# Nanobody variants against a Nocardia DUF4254 protein

An arginine stood out from a helix of the target, a DUF4254 domain-containing protein from Nocardia. In the starting complex, a tryptophan, a phenylalanine and an aspartate of the binder, a 123-residue nanobody, gathered around it. Every structure and binding outcome described here came from computational prediction, not measurement.

Target sequence: MTAWSSPGRGEDLAWPGQDGLLAAIRGQHIGPHPIAGWAHELGILHTRLLDHPAGHETRSRRARVIQAIDRWLQPRLPSPHRAARAYPETGGVLVDRIAATQVRAWWLLMTYPADDTRVHGAWDQLAVLVDAYNDLVTGLDRRTYRLPTTPTLLASA

Starting nanobody: EVQLVESGGGLVQPGGSLRLSCAASGFDFEYTSMSWVRQAPGKGLEWVATISLDSEFRDYVDSVQGRFTISRDNAKKSLYLQMNSLRAEDTAVYYCARTVMGMFFGKLDGLKRGQGTLVTVSS

Modelled complex:
């Protein structure tokens, strides 16, 4: 069961639901949605970066996954309304930030006591990002938000 | 109803080679990063190798780097491990699994995996 499949299955959803996204990042449940697969990879990559922060290949792969998410989304997002608000980052960047934050929150929980302020702060930050994700997905679906466009995505068309 | 079926294990002399296979079903293999883990006699599970969904990223535990190669065929829903220059310490039951974050933190309890395939490296 994944949250991204709860509404009708047609072509009307571009994004996994929050629970599906977070489970995919952990590798516990990865449905057929391509973003879930890429989110899974971002979780792996950020985990490896904890051990090897200067890992050039890992950072390069992370960048390509972000780009893949954005490339997949571009033709599938509804056209925004004239008055739609601009979101400051791409969908791929937001998913990457959620993955990084979830990985860091788990690392901190395993490193410090659960009542440590660093642990508490990391989980609060994750909750803020998940709320932002839900708001963005809803706003994109209702055409009240727009995402930044990257030149690479336009060139591939 | 995730199913993972490993095969290709056997008895081999040190320095020999084996190729392991894993047939996967019951999930969207092509969207899933996959791993090999192993369990030596009397020991816990150890992560061995991981491959990304598109094969563009591969990573290995230090002890097998340069000797083992992980690969996949998404059309056949199959995962492979080519093991060269085998050593006695590679003796283990090998399992394929969907990659989970806990593998990299040493938390492999409850990992969904198949029955495994035994690799024995003995002179």
């Amino acid at each position: 069961m994944t949250a991204w499949s709860s509404p009708g299955r047609g072509e009307d959803l571009a994004w996994p639901g929050q629970d599906g996204l977070l489970a995919a990042i952990r590798g516990q449940h990865i449905g057929p949605h391509p973003i879930a697969g890429w989110a899974h990879e971002l979780g792996i990559l950020h985990t490896r970066l904890l051990d090897h922060p200067a890992g050039h290949e890992t950072r390069s792969r992370r960048a390509r996954v972000i780009q893949a998410i954005d490339r997949w989304l571009q033709p599938r997002l509804p056209s925004p309304h004239r008055a739609a608000r601009a979101y400051p980052e791409t969908g791929g960047v937001l998913v990457d930030r959620i993955a990084a934050t979830q990985v860091r929150a788990w690392w901190l929980l395993m490193t410090y006591p659960a009542d440590d302020t660093r642990v508490h702060g990391a989980w609060d930050q994750l909750a803020v990002l998940v709320d932002a994700y839900n708001d963005l997905v809803t706003g994109l679906d209702r055409r009240t938000y727009r995402l930044p466009t990257t030149p690479t995505l336009l060139a591939s068309a | 109803e995730v199913q993972l079926v490993e095969s290709g294990g056997g008895l081999v002399q040190p320095g020999g080679s084996l190729r392991l296979s894993c047939a996967a079903s019951g999930f969207d293999f092509e969207y899933t990063s996959m791993s090999w883990v192993r369990q030596a006699p009397g020991k816990g599970l150890e992560w061995v190798a991981t491959i990304s969904l598109d094969s563009e990223f591969r990573d290995y535990v230090d002890s097998v780097q340069g000797r083992f190669t992980i690969s996949r065929d998404n059309a056949k829903k199959s995962l492979y491990l080519q093991m060269n220059s085998l050593r006695a310490e590679d003796t283990a039951v090998y399992y394929c699994a969907r990659t989970v974050m806990g593998m990299f933190f040493g938390k492999l309890d409850g990992l969904k995996r198949g029955q495994g395939t035994l690799v024995t490296v003995s002179s």

That arginine was target Arg48. Numbering ran sequentially along each chain, not by an antibody scheme. Each variant was built on and compared with the baseline, the best design up to that point.

## CDR1 and the rim of the site

D28T replaced a CDR1 aspartate that rested against target Pro32. The variant was predicted to bind more avidly than the starting design and became the baseline. Thr28 only grazed target Ile30, Gly31 and Pro32. Binder Ser33 and Phe57 gained packing against target His40 and Glu57, respectively, while binder Thr99 lost a backbone hydrogen bond to His40. These shifts did not clearly explain the gain.

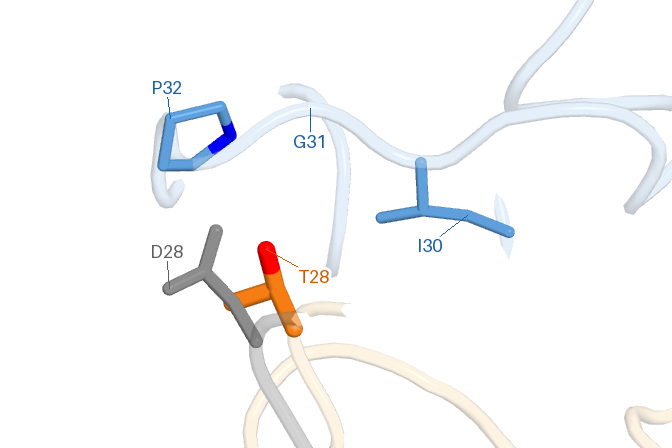
D28T beside target Ile30, Gly31 and Pro32, with the old side chain gray, the new one orange and target residues blue. Dashes in these pictures mark polar contacts in a single prediction; the text counts only contacts that most of the models share.

Y31M, S52R and T99R came together. Binder Tyr31 had lain along target Pro32, His33 and Pro34, Ser52 had brushed target Glu41 and Arg61, and Thr99 had leaned on target Ile44. As modeled, the combination greatly impaired binding and was dropped. No reliable pose emerged. Two long arginines may have crowded the interface, but no single change could be blamed.

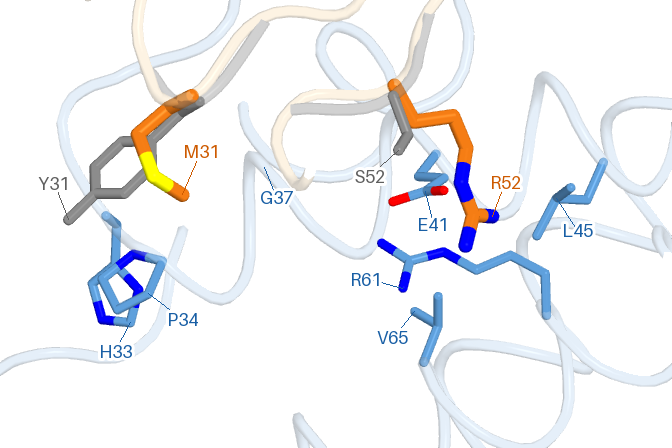
Y31M and S52R laid onto the baseline pose, near target His33, Pro34, Glu41 and Arg61.

S55G and R58K altered CDR2 residues with no steady target contact, while K107G in the same variant removed a CDR3 lysine that skimmed target Met110. The predicted outcome was a gain in binding, and all three changes were carried forward. None of the new residues held a steady contact, although binder Leu53 now settled against target Gly37. The glycines may have eased the loops into place, but their share could not be separated out.

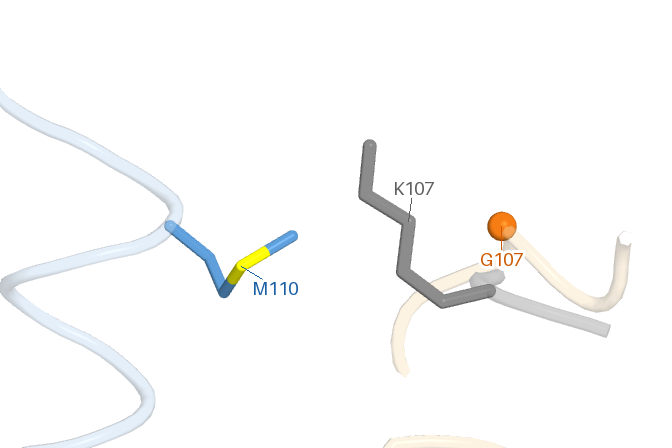
K107G shown with target Met110.

## The helix from target His40 to Arg48

F104K replaced a CDR3 phenylalanine that lay across target Ile44, Thr47 and Arg48. This variant was expected to bind far less avidly than the baseline, so Phe104 stayed. Lys104 put a positive charge near target Arg48, and amid other rearrangements binder Trp47 lost its packing on that arginine. Trading an aromatic surface for charge repulsion was the likely cost.

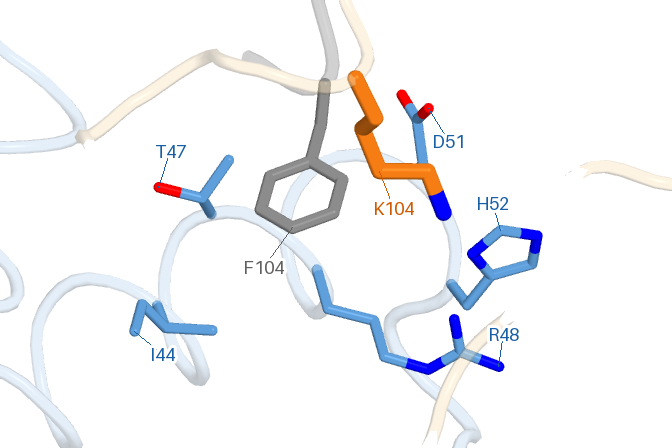
F104K beside target Ile44, Thr47 and Arg48.

T99H changed the CDR3 threonine that rested on target Ile44. In the model it appeared to enhance binding greatly, and it joined the baseline. His99 kept the Ile44 contact and made a backbone hydrogen bond to target His40. Binder Thr50, Asp59 and Phe105 gained packing on target Ile44, Arg48 and Asp51, respectively, while binder Ser33 lost its packing on His40. The flat imidazole ring may have filled the space along the helix better, seating its neighbors more snugly.

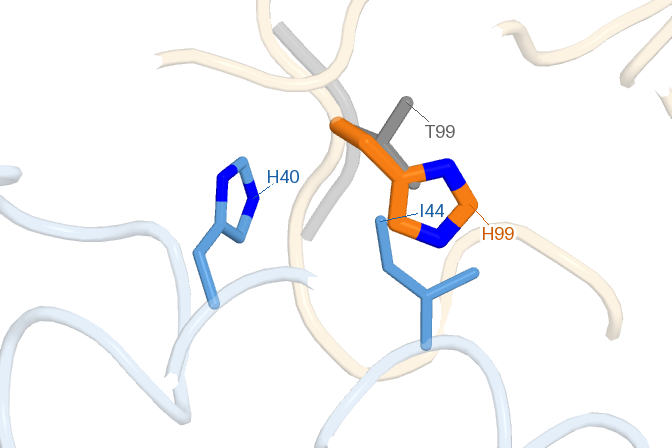
T99H beside target His40 and Ile44.

D59E lengthened the CDR2 aspartate that touched target Arg48 and formed a salt bridge with it. The computed result was a large loss of binding, and Asp59 was retained. Glu59 preserved both interactions, but binder Trp47 came away from target Arg48 and binder Thr50 from target Ile44. Accommodating the extra methylene probably disturbed the surrounding fit, even with the charge conserved.

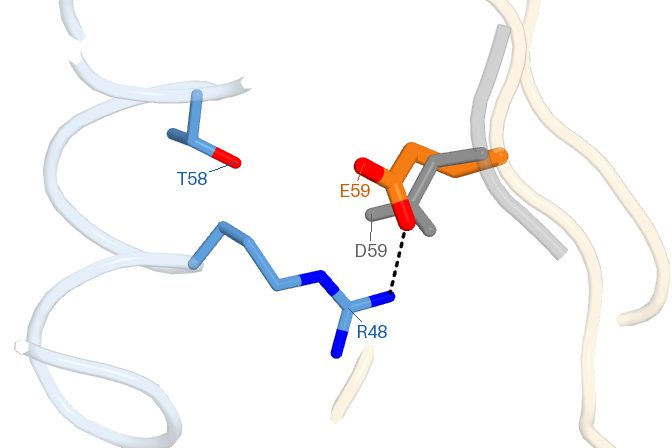
D59E with target Arg48 and Thr58.

H99V replaced the binder histidine that contacted target His40 and Ile44. The variant was predicted to bind much less avidly than the baseline and was set aside. Val99 still made the backbone hydrogen bond and touched Ile44, but binder Thr50 and Phe105 lost their packing on target Ile44 and Asp51. The hydrogen bond alone therefore seemed insufficient. Histidine's ring probably suited this spot better than the short, branched side chains of valine or threonine.

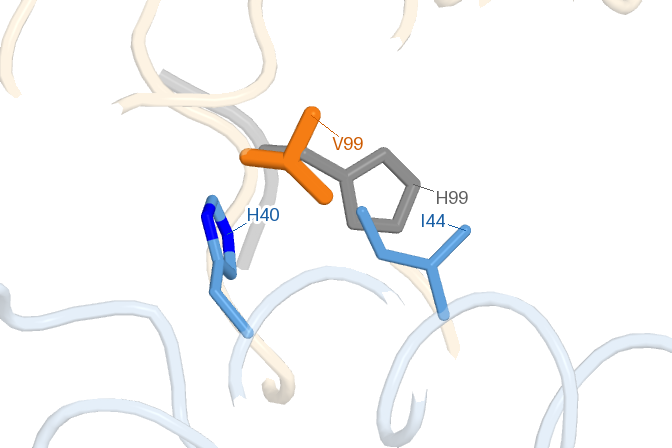
H99V next to target His40 and Ile44.

Y31H, F57Y and D59P were combined. Binder Tyr31 had covered target Pro32 through Pro34, Phe57 had nestled among target Leu45, Thr58 and Arg61, and Asp59 had paired with target Arg48. Modeled together, they severely impaired binding and were not kept. The nanobody could not be placed with confidence. Proline cannot form a salt bridge and restricts the backbone, which may have mattered, though either ring substitution could also have contributed.

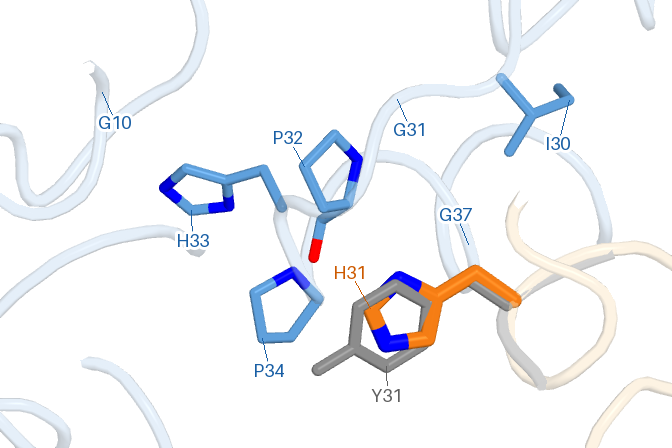
Y31H near target Pro32, His33 and Pro34.

## The patch around target Arg26 and the CDR2 contacts

M101Y replaced a CDR3 methionine tucked among target Ile25, Arg26, Val103 and Trp106, with a hydrogen bond between its backbone and that of Arg26. The predicted outcome was a large loss of binding, leaving the baseline unchanged. There was no dependable pose to inspect. A rigid, hydroxyl-bearing ring may have been unable to follow a largely nonpolar recess as flexible methionine did.

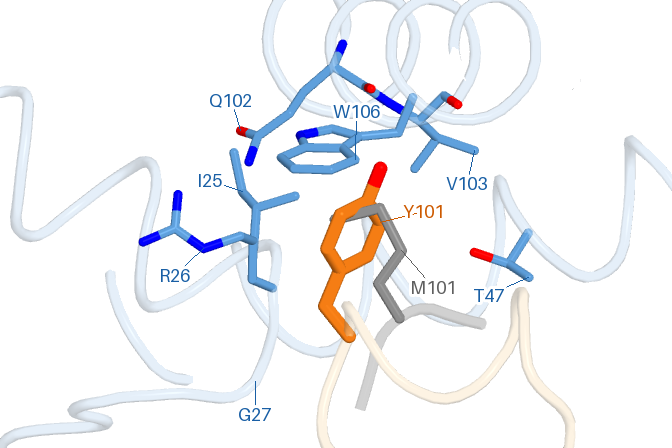
M101Y among target Ile25, Arg26, Val103 and Trp106.

D59T exchanged the binder aspartate paired with target Arg48 for a neutral threonine. This variant was expected to bind less avidly than the baseline and was not adopted. Thr59 made only glancing contact with the arginine, and the missing salt bridge was the likely cause. The setback was milder than with glutamate, suggesting that fit mattered here as well as charge.

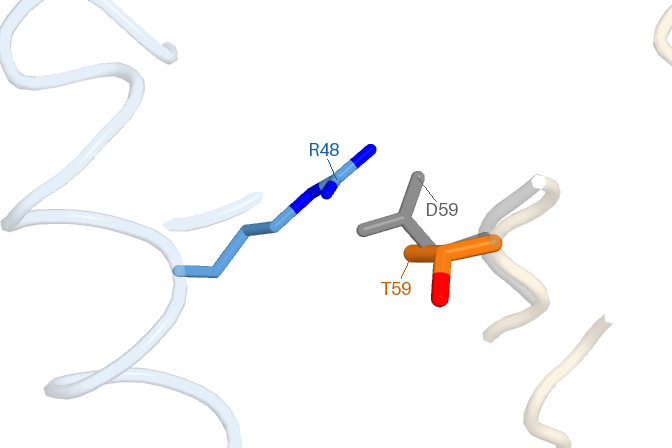
D59T beside target Arg48.

V100D changed a CDR3 valine that lightly touched target Arg26 and Gly27. In the model it appeared to impair binding sharply, so Val100 remained. Asp100 merely brushed those residues and target Gln28. Farther along the loop, binder Phe104 lost its packing on target Ile44 and Arg48, and binder Phe105 on target Asp51. Valine may have been supporting the shape of CDR3 despite having little contact of its own.

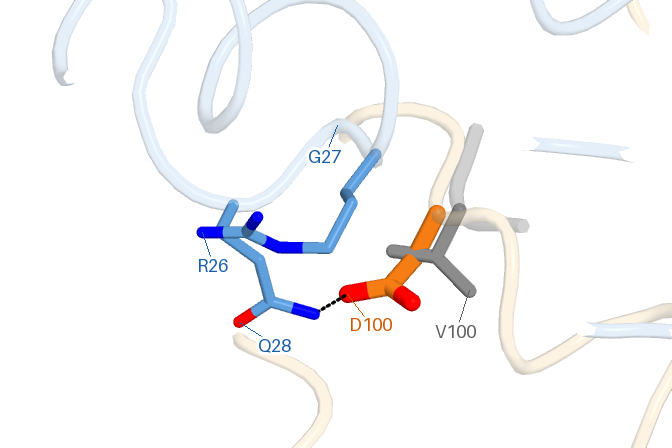
V100D with target Arg26, Gly27 and Gln28.

T28Y, S33I and F57R formed one variant. Binder Thr28 had rested on target Pro32 in this baseline, Ser33 had made a backbone hydrogen bond to target His40, and Phe57 had contacted target Leu45, Thr58 and Arg61. The computed result was a steep loss of binding, and the set was discarded. Its placement was uncertain. An arginine near target Arg61 could have been repelled, and the bulkier CDR1 residues could have clashed, but these effects were not isolated.

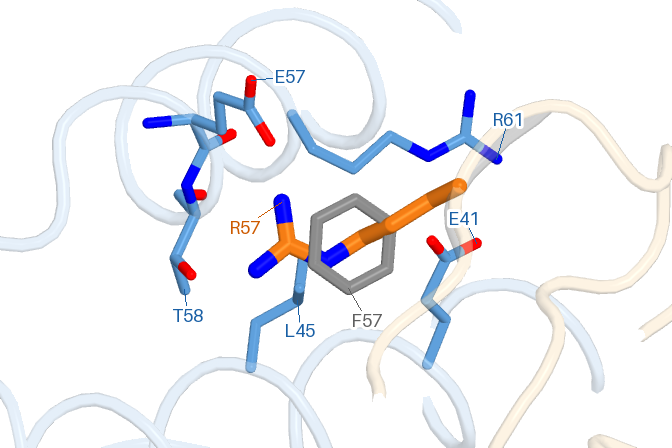
F57R laid onto the baseline pose, near target Leu45, Thr58 and Arg61.

M101A trimmed the binder methionine that reached target Ile25, Arg26, Val103 and Trp106 to a methyl group. The variant was predicted to bind far less avidly than the baseline, and Met101 was kept. No trustworthy pose was obtained. Alanine could in principle make the same backbone hydrogen bond, so lost side-chain packing was the likelier cause. Together with the tyrosine result, this suggested a recess that needed filling with a particular shape.

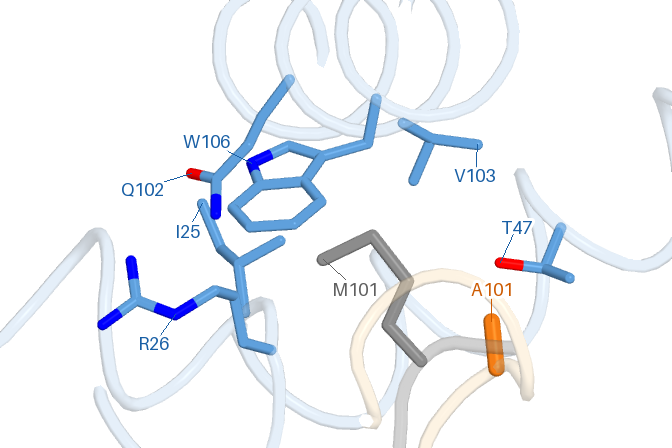
M101A among target Ile25, Arg26, Val103 and Trp106.

V100Y put a large aromatic residue in place of the binder valine that skirted target Arg26 and Gly27. As modeled, it strongly impaired binding and was not carried forward. Without a reliable pose, contacts could not explain the result. Taken with V100D, it hinted that the loop preferred a compact, nonpolar residue here.

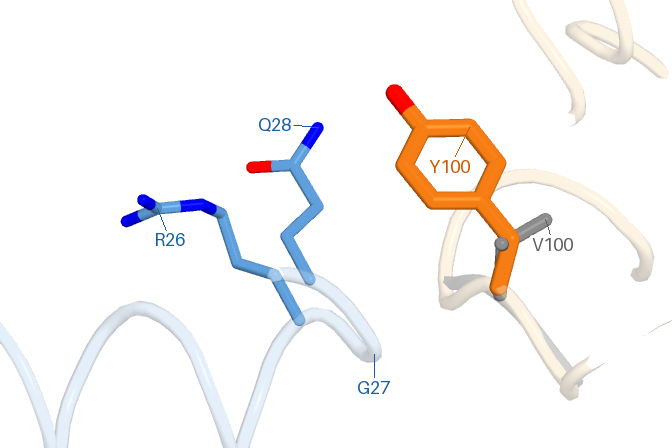
V100Y beside target Arg26, Gly27 and Gln28.

D59N, M101F and F105M were made together. Binder Asp59 had bridged to target Arg48, Met101 had occupied the recess by target Val103 and Trp106, and Phe105 had lain against target Thr47, Leu50, Asp51 and Trp106. The predicted outcome was a large loss of binding, and the baseline stood. The complex had no well-defined arrangement. Losing the charge at binder position 59 and adding a ring at 101 resembled earlier setbacks, but the part played by each change remained unknown.

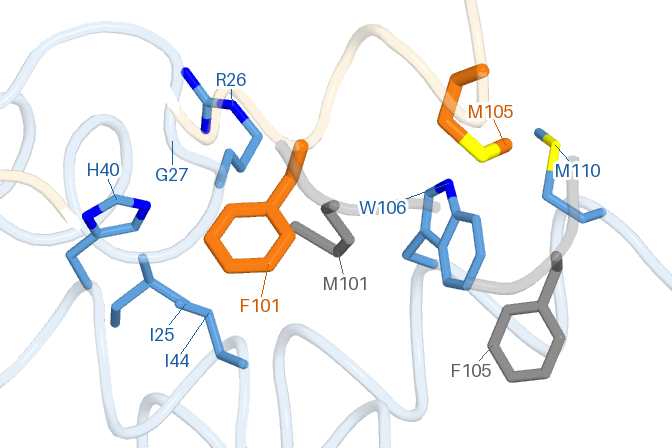
M101F and F105M laid onto the baseline pose, with target Ile25, Arg26, Ile44 and Trp106.

F57H replaced the CDR2 phenylalanine that sat against target Leu45, Thr58 and Arg61. This variant was expected to bind much less avidly than the baseline, so Phe57 stayed. Its pose was too uncertain to show new contacts. The smaller, more polar ring was probably a poor match for the leucine and the hydrocarbon portions of the threonine and arginine.

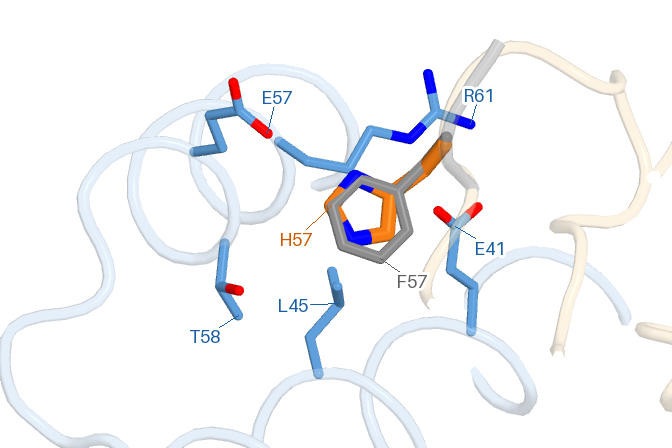
F57H laid onto the baseline pose, near target Leu45, Thr58 and Arg61.

## The interface as a whole

The best design overall carried D28T, S55G, R58K, T99H and K107G. It was predicted to bind far better than the starting nanobody, with a confidently modeled interface.

Final nanobody: EVQLVESGGGLVQPGGSLRLSCAASGFTFEYTSMSWVRQAPGKGLEWVATISLDGEFKDYVDSVQGRFTISRDNAKKSLYLQMNSLRAEDTAVYYCARHVMGMFFGGLDGLKRGQGTLVTVSS

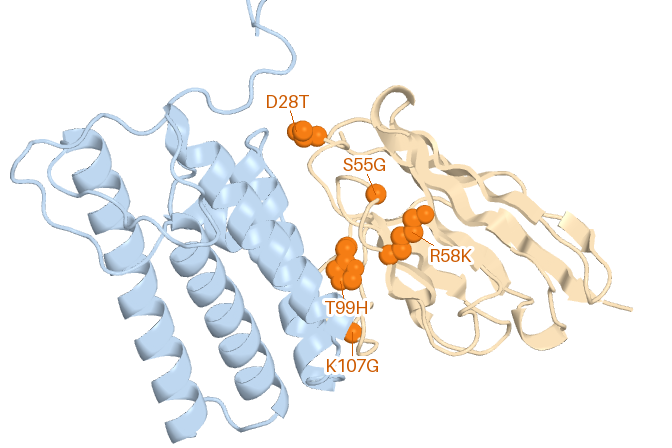
The whole final complex, with the target pale blue, the binder pale orange and side chains that differ from the start as orange spheres.

The predictions favored a binder that covered the target's His40 to Asp51 stretch with rings: His99 against target His40 and Ile44, and Phe104 across target Ile44, Thr47 and Arg48. Target Arg48 was best partnered by a short acid, binder Asp59. On either side, the models preferred a nonpolar ring at binder position 57 and a flexible methionine at 101, with a compact valine at 100. Binder Tyr31, Trp47 and Phe105 added aromatic packing, although none was changed alone. At the rim, threonine was favored over aspartate at binder position 28, while Gly55, Lys58 and Gly107 were supported only as a group.

The predictions argued against a positive charge at binder position 104, a longer acid or neutral threonine at 59, short branched residues at 99, a polar ring at 57, an acid or bulky ring at 100, and either a very small or an aromatic side chain at 101.